# Side-chain swaps in a minibinder against a lipoyl-binding domain

The target is the lipoyl-binding domain of dihydrolipoyllysine-residue acetyltransferase component 2 of the mitochondrial pyruvate dehydrogenase complex from Arabidopsis thaliana.

Target sequence: HQEIGMPSLSPTMTEGNIARWLKKEGDKVAPGEVLCEVETDKATVEMECMEEGFLAKIVKEEGAKEIQVGEVIAITV

Starting binder: SNGRPVAELSPAEKARLADLREQGRRLAESPDLVPRSRGRMRRALERYGDDLDMMEIVVYWARQIRAILVARAAAQ

In silico complex, binder last:
Amino acid sequence: HQEIGMPSLSPTMTEGNIARWLKKEGDKVAPGEVLCEVETDKATVEMECMEEGFLAKIVKEEGAKEIQVGEVIAITV
Amino acid sequence: SNGRPVAELSPAEKARLADLREQGRRLAESPDLVPRSRGRMRRALERYGDDLDMMEIVVYWARQIRAILVARAAAQ
């Protein structure tokens, strides 16, 4: 399995919030598909999937706040 | 993000925005990205092309994606 961490969406980003998940546990995922919307201090940005497979677990649920860059937010298989 | 109007940007900020728009245009046509990611960049340019904060984020993220895909291809 692969762990997906909160990505750095800008050079100065240290944390973000999960505004919305666009995928559910069990959904197929592929590169370029949006997994979730991440709220930063400057904007809400679509986070693209980089993995091919299935979304096995959402670790940080919709509405989770102050998630540090690198913290695990989801698991894929 | 609602972003500041271009008229309120400093000369340095205007130059940065122009550079980010150029980078975005190159990314929107990059063979190193998947078609969906190129399309997303193209739409971002249309929607956020005058928004410095948004362009900083979307170009940065697209460059990170491209870098990862290039590295994976080189490892094959």

All structures and changes in binding described here are computational predictions, and none has been checked by experiment.

## Round 1

What does Ile65Met + Leu69Phe do in the binder's third helix?

Result: The variant ranks worse than the start, which remains the running best. Ile65 rests against target Glu48 and Met50, while Leu69 has no consistent partner. The variant cannot be placed reliably, perhaps because the longer or bulkier side chains fit poorly.

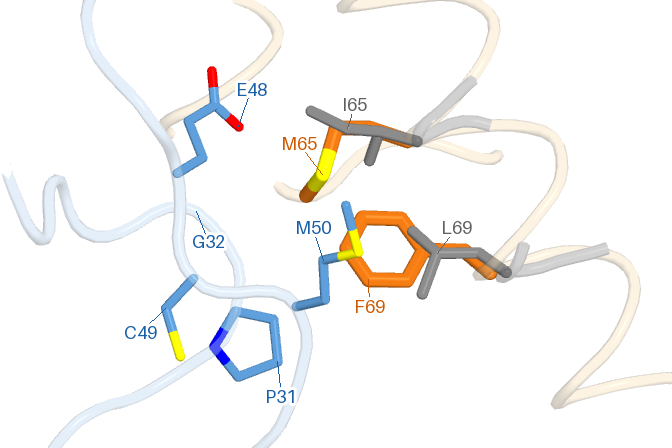
Ile65Met + Leu69Phe near target Glu48 and Met50, with old side chains gray, new ones orange and target residues blue. Throughout, dashed lines are the polar contacts of just the one model drawn; some don't hold up in repeat predictions, and the text doesn't count them.

## Round 2

How does the binder respond to Arg40Tyr + Met54Leu?

Result: It becomes a far poorer predicted binder. Arg40, in helix 2, forms salt bridges with target Glu46 and Glu48 and hydrogen-bonds to the Gly32 backbone, whereas Met54 only grazes target Ala43. No dependable binding mode remains, probably because neutral tyrosine cannot replace that charge pairing.

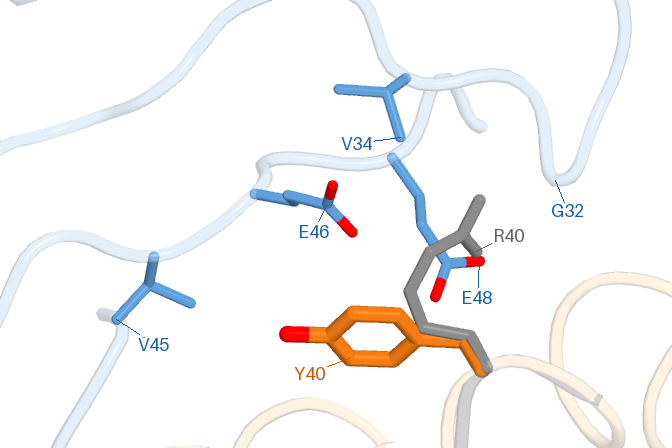
Arg40Tyr, overlaid on the earlier pose, near target Gly32, Glu46 and Glu48.

## Round 3

What follows from Arg36Leu + Ile68Glu, in helices 2 and 3?

Result: The pair is predicted to be beneficial, and both swaps enter the running best. Leu36 keeps arginine's contact with target Gly32 but drops Glu33, and Glu68 lies against target Met50 as isoleucine did. Elsewhere, binder Ile57 reaches target Lys42, and binder Trp61 gains contact with target Met47 and a hydrogen bond to the Glu46 backbone. Helix 3 may sit more snugly, though neither swap can be credited alone.

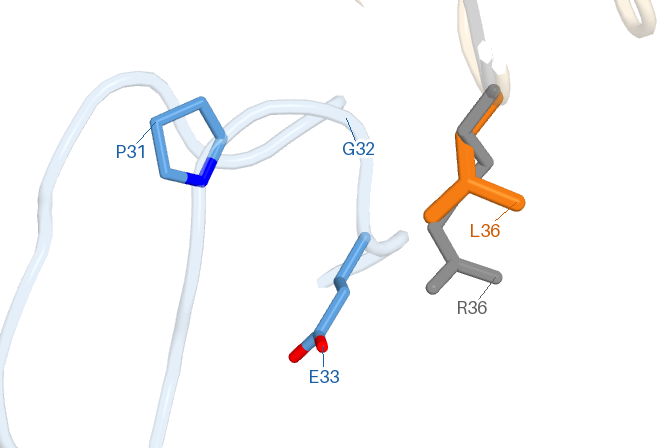
Arg36Leu beside target Pro31, Gly32 and Glu33.

## Round 4

Does Arg40Val + Arg72Asp help or hurt?

Result: It is predicted to weaken binding greatly. Valine cannot make Arg40's salt bridges. Arg72, in helix 3, pairs with target Glu51 and hydrogen-bonds to the Met50 backbone, so aspartate there probably brings repulsion. The model finds no convincing complex.

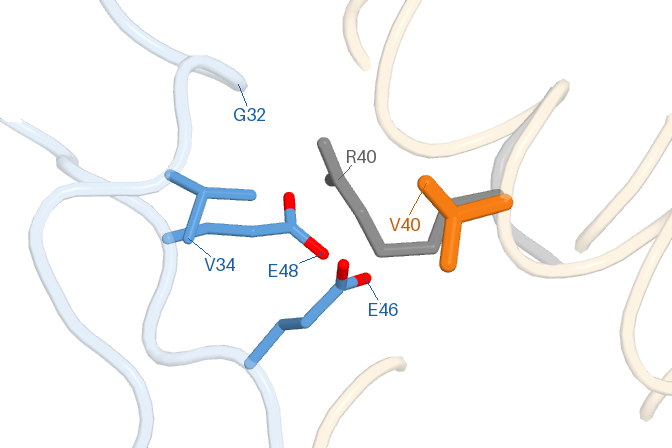
Arg40Val, overlaid on the earlier pose, near target Glu46 and Glu48.

## Round 5

How does Val34Thr + Ser37Asp in the binder fare?

Result: This variant ranks far worse. The binder's loop residue Val34 touches target Pro31, and Ser37 hydrogen-bonds to target Glu48. The new contacts are uncertain, but aspartate plausibly repels that glutamate, while threonine adds polarity at a nonpolar contact.

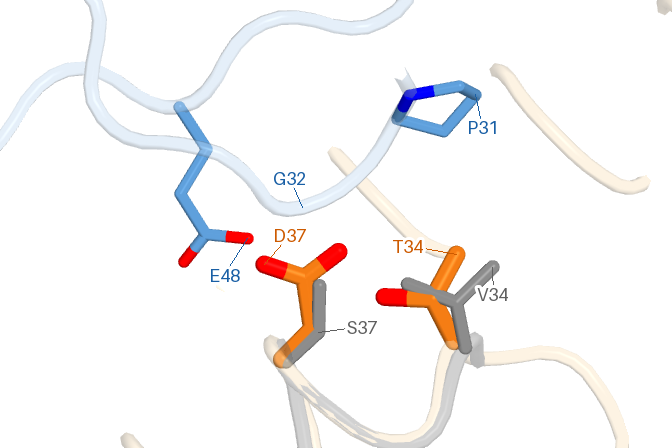
Val34Thr + Ser37Asp, overlaid on the earlier pose, near target Pro31 and Glu48.

## Round 6

What is the effect of Tyr60Trp + Arg72Tyr?

Result: The swaps are predicted to be strongly deleterious. Tyr60, in helix 3, lies along the target loop at Leu9, Ser10 and Pro11, where tryptophan may be too large. Tyrosine at 72 also gives up the charge that pairs with target Glu51. No trustworthy structure emerges, and either swap could be responsible.

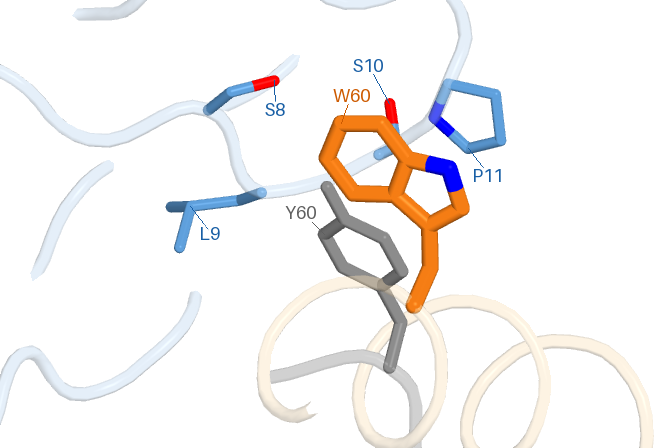
Tyr60Trp beside target Ser8, Leu9, Ser10 and Pro11.

## Round 7

Where does Val34Pro + Arg63Glu leave the binder?

Result: It is a better predicted binder, and both swaps are carried forward. Pro34 retains valine's contact with target Pro31 and adds Gly32, while binder Arg40 now touches the target's own Val34. Proline may steady the binder loop. Position 63 has no lasting target contact before or after, so contacts cannot explain any contribution it makes.

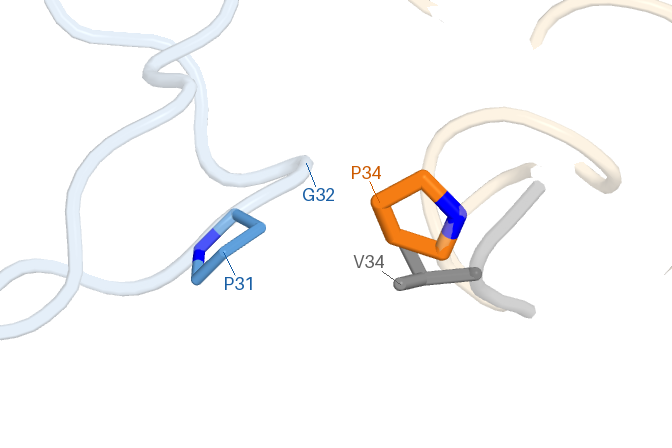
Val34Pro beside target Pro31 and Gly32.

## Round 8

What happens with Tyr60Phe + Glu68Ile?

Result: The design ranks worse than the running best. Phe60 still covers target Ser8 through Pro11 but lacks the hydroxyl, and Tyr60's hydrogen bond to Ser8 disappears. Position 68 touches target Met50 either way. Binder Arg40 and Trp61 also lose contact with target Val34 and Met50, respectively, so several small losses may add up.

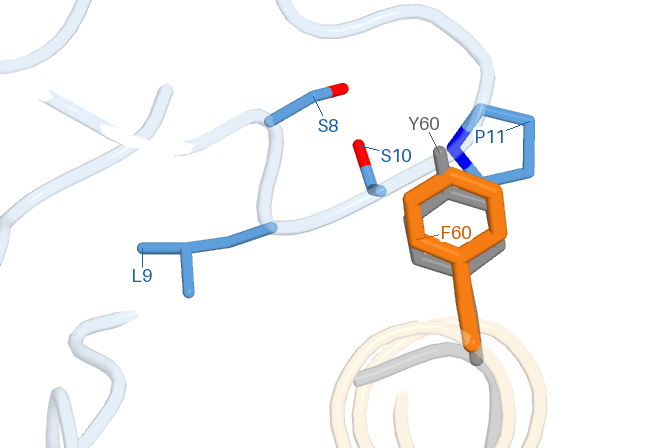
Tyr60Phe next to target Ser8 through Pro11.

## Round 9

How does Ile65Phe + Arg72Ile compare with the running best?

Result: It ranks far worse. Phenylalanine may crowd target Glu48 and Met50, where Ile65 fits, and isoleucine cannot reproduce Arg72's salt bridge to target Glu51. Both explanations are tentative because the variant's placement is unresolved.

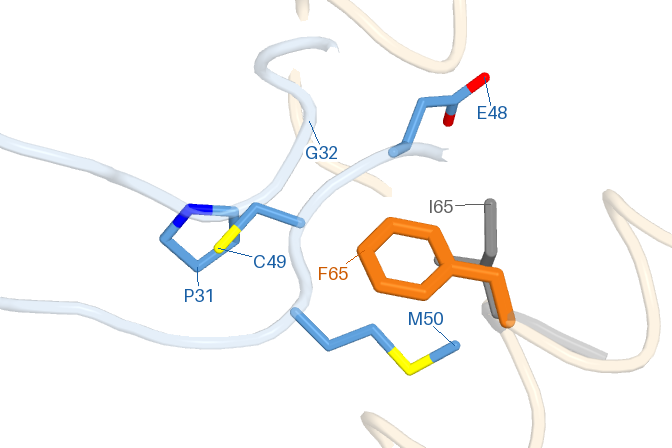
Ile65Phe, overlaid on the earlier pose, near target Glu48 and Met50.

## Round 10

What comes of Arg40Glu + Arg72Leu?

Result: A far poorer predicted binder emerges, with no clear docking arrangement. The two arginines pair with target Glu48 and Glu51, which neither replacement can do. Glu40 would also face an acidic patch, making repulsion likely.

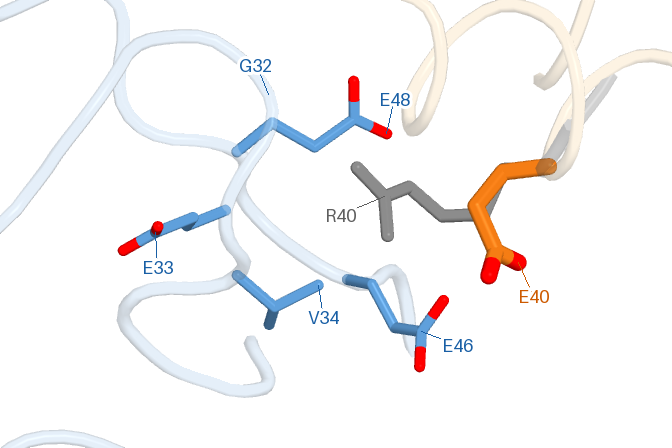
Arg40Glu, overlaid on the earlier pose, near target Glu33, Glu46 and Glu48.

## Round 11

Which way does Ser37Gly + Trp61Arg move the prediction?

Result: The pair is predicted to weaken binding. Glycine loses Ser37's hydrogen bond to target Glu48. Arg61 still meets target Pro7 and Leu9 but gives up Met47 and Met50, and its hydrogen bond goes to the backbone of Glu48 instead of Glu46. A new bond from binder Gln64 to the target Ser8 backbone apparently does not compensate.

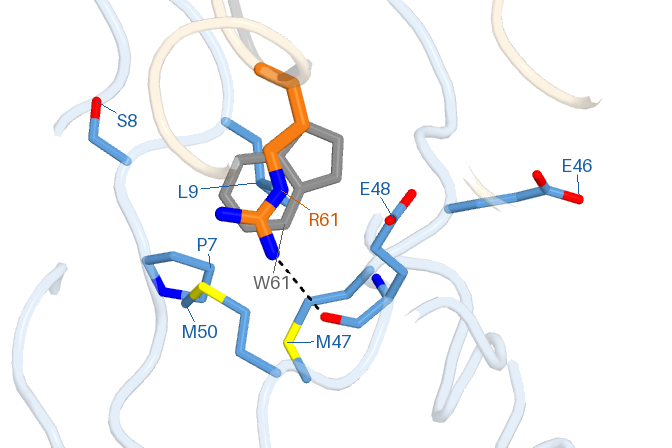
Trp61Arg among target Pro7, Leu9, Met47, Glu48 and Met50.

## Round 12

What does Tyr60Arg + Ile65Val do?

Result: The combination is predicted to be highly deleterious. Arginine replaces the ring lying along target Ser8 through Pro11, and valine shortens the side chain against target Glu48 and Met50. A flexible, charged chain may suit that loop poorly, but the modelled complex is too uncertain to show it.

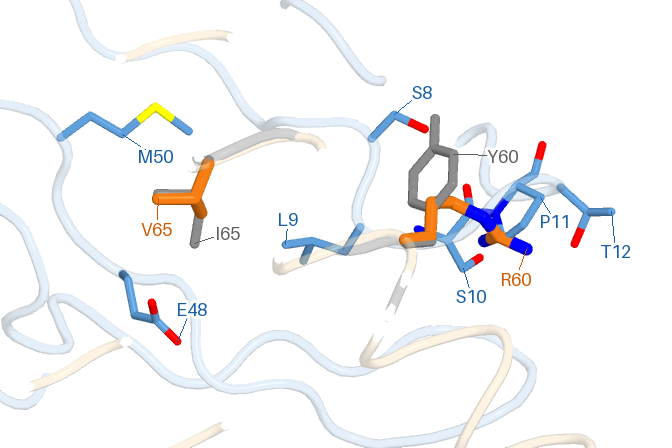
Tyr60Arg + Ile65Val, overlaid on the earlier pose, near target Leu9, Pro11 and Met50.

## Round 13

How does the design fare with Arg40Met + Leu69Pro?

Result: It ranks far worse and has no reliable placement. Methionine is long but lacks Arg40's charge and hydrogen-bond donors for target Glu48 and Gly32. Leu69 only brushes target Met50, yet proline there could distort helix 3.

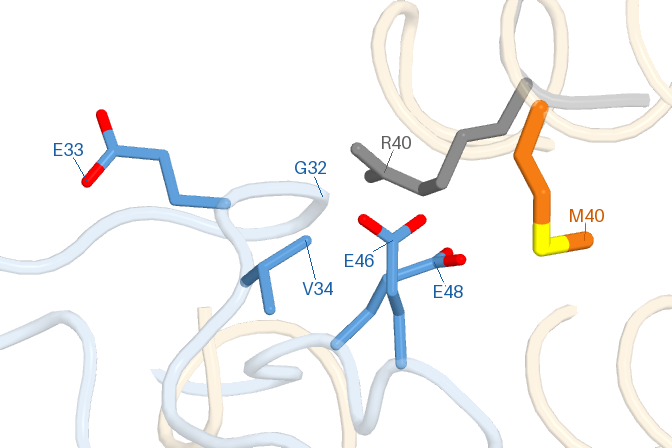
Arg40Met, overlaid on the earlier pose, near target Gly32 and Glu48.

## Round 14

What is the outcome of Trp61Tyr + Ile65Val?

Result: The swaps are predicted to strengthen binding, and both join the running best. Tyr61 keeps target Pro7, Leu9 and Met47, trades Met50 for Val45, and hydrogen-bonds to the backbone of Glu48 instead of Glu46. Val65 retains target Met50 but leaves Glu48. Binder Arg72 settles against target Glu51 while losing its bond to the Met50 backbone.

The two smaller side chains may fit well together. Since Ile65Val also appears in round 12, Tyr60Arg is the likelier cause of that decline.

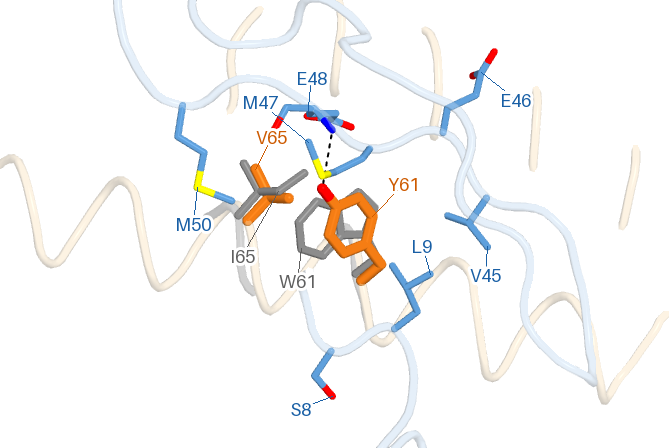
Trp61Tyr + Ile65Val among target Leu9, Val45, Met47, Glu48 and Met50.

## Round 15

How does Val65Ile + Glu68Ile rank?

Result: The pair is predicted to be roughly neutral, so the running best stands. Ile65 regains target Glu48, and both positions still touch target Met50. Unless the effects cancel, this suggests that Trp61Tyr drives the gain in round 14 and Tyr60Phe the loss in round 8.

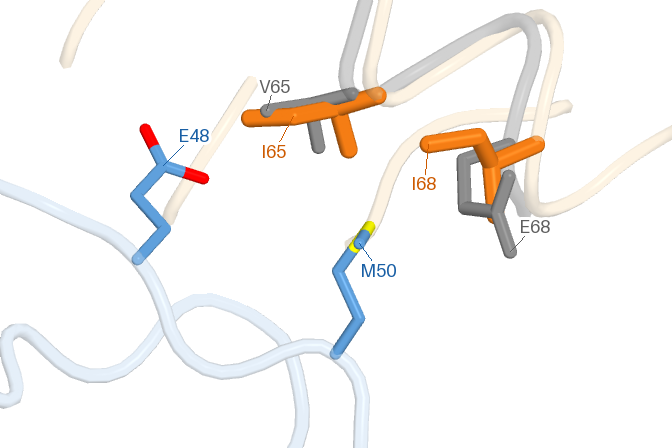
Val65Ile + Glu68Ile beside target Glu48 and Met50.

## Round 16

What follows from Leu36Tyr + Tyr60Met?

Result: The variant is a much poorer predicted binder. In the running best, Leu36 sits against target Gly32 and Glu33, and Tyr60 covers target Ser8 through Pro11. The new contacts cannot be assigned, but tyrosine may crowd the first site, and methionine offers no flat ring for the second.

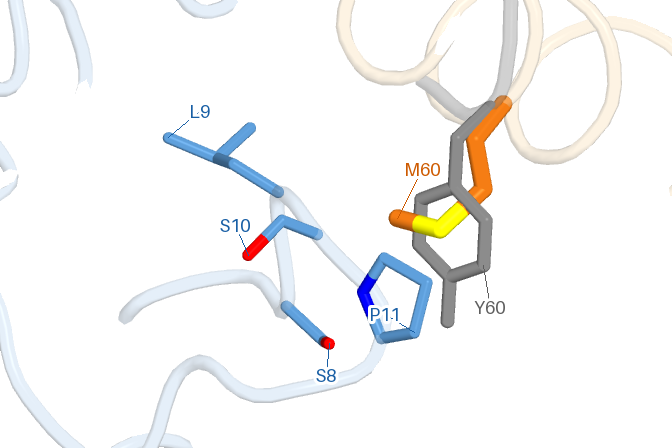
Tyr60Met alongside target Ser8 through Pro11.

## Round 17

What happens with Tyr61Asp + Val65Phe?

Result: These swaps are predicted to weaken binding sharply, leaving no well-defined complex. Aspartate would put a short, charged group where Tyr61 meets target Pro7, Leu9, Val45 and Met47. Phenylalanine may be too bulky for Val65's place against target Met50.

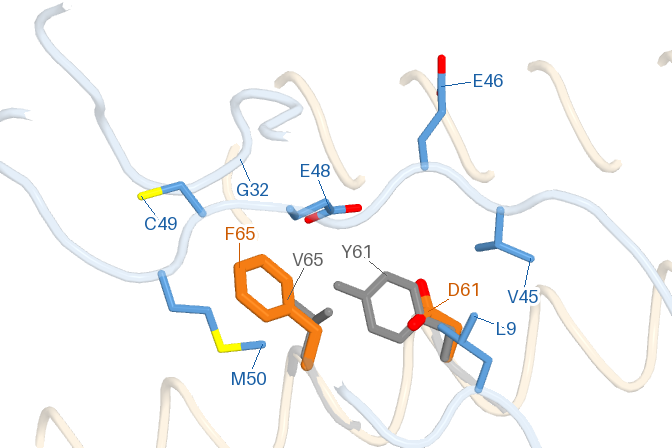
Tyr61Asp + Val65Phe, overlaid on the earlier pose, near target Leu9, Val45, Glu48 and Met50.

## What the predictions favor

The best design comes from round 14. It carries Val34Pro + Arg36Leu + Trp61Tyr + Arg63Glu + Ile65Val + Ile68Glu, ranks far better than the start and has a confidently modelled interface.

Final binder: SNGRPVAELSPAEKARLADLREQGRRLAESPDLPPLSRGRMRRALERYGDDLDMMEIVVYYAEQVRAELVARAAAQ

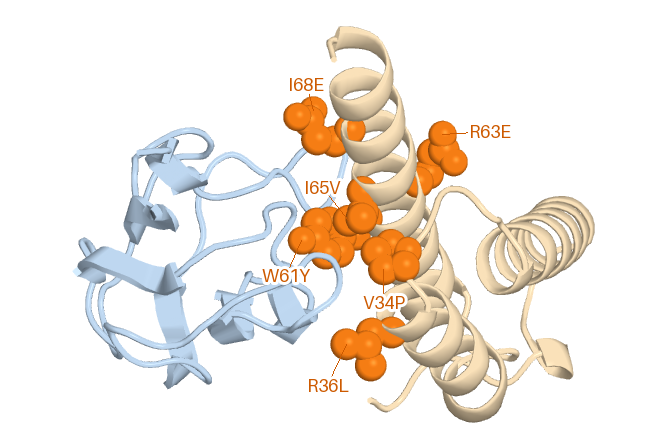
The final complex, with the target pale blue, the binder pale orange and side chains that differ from the start as orange spheres.

Because the swaps come in pairs, preferences at single positions are inferences. Facing the target's glutamates, the predictions favor binder Arg40 for Glu46 and Glu48, Ser37 for Glu48, and Arg72 for Glu51. Every variant that replaces either arginine ranks far worse.

For packing, they favor binder Tyr60 along the target's Ser8 to Pro11 loop, and an aromatic hydrogen-bond donor at 61, preferably tyrosine, against the nonpolar patch around target Leu9 and Met47. Target Met50 suits a compact valine or isoleucine at binder position 65, while 68 appears to accept glutamate or isoleucine. Binder Pro34 and Leu36 cover the target loop around Gly32.

The predictions argue against acidic residues at binder positions 37, 40, 61 and 72, against methionine or phenylalanine at 65, and against replacing Tyr60, even with another aromatic residue.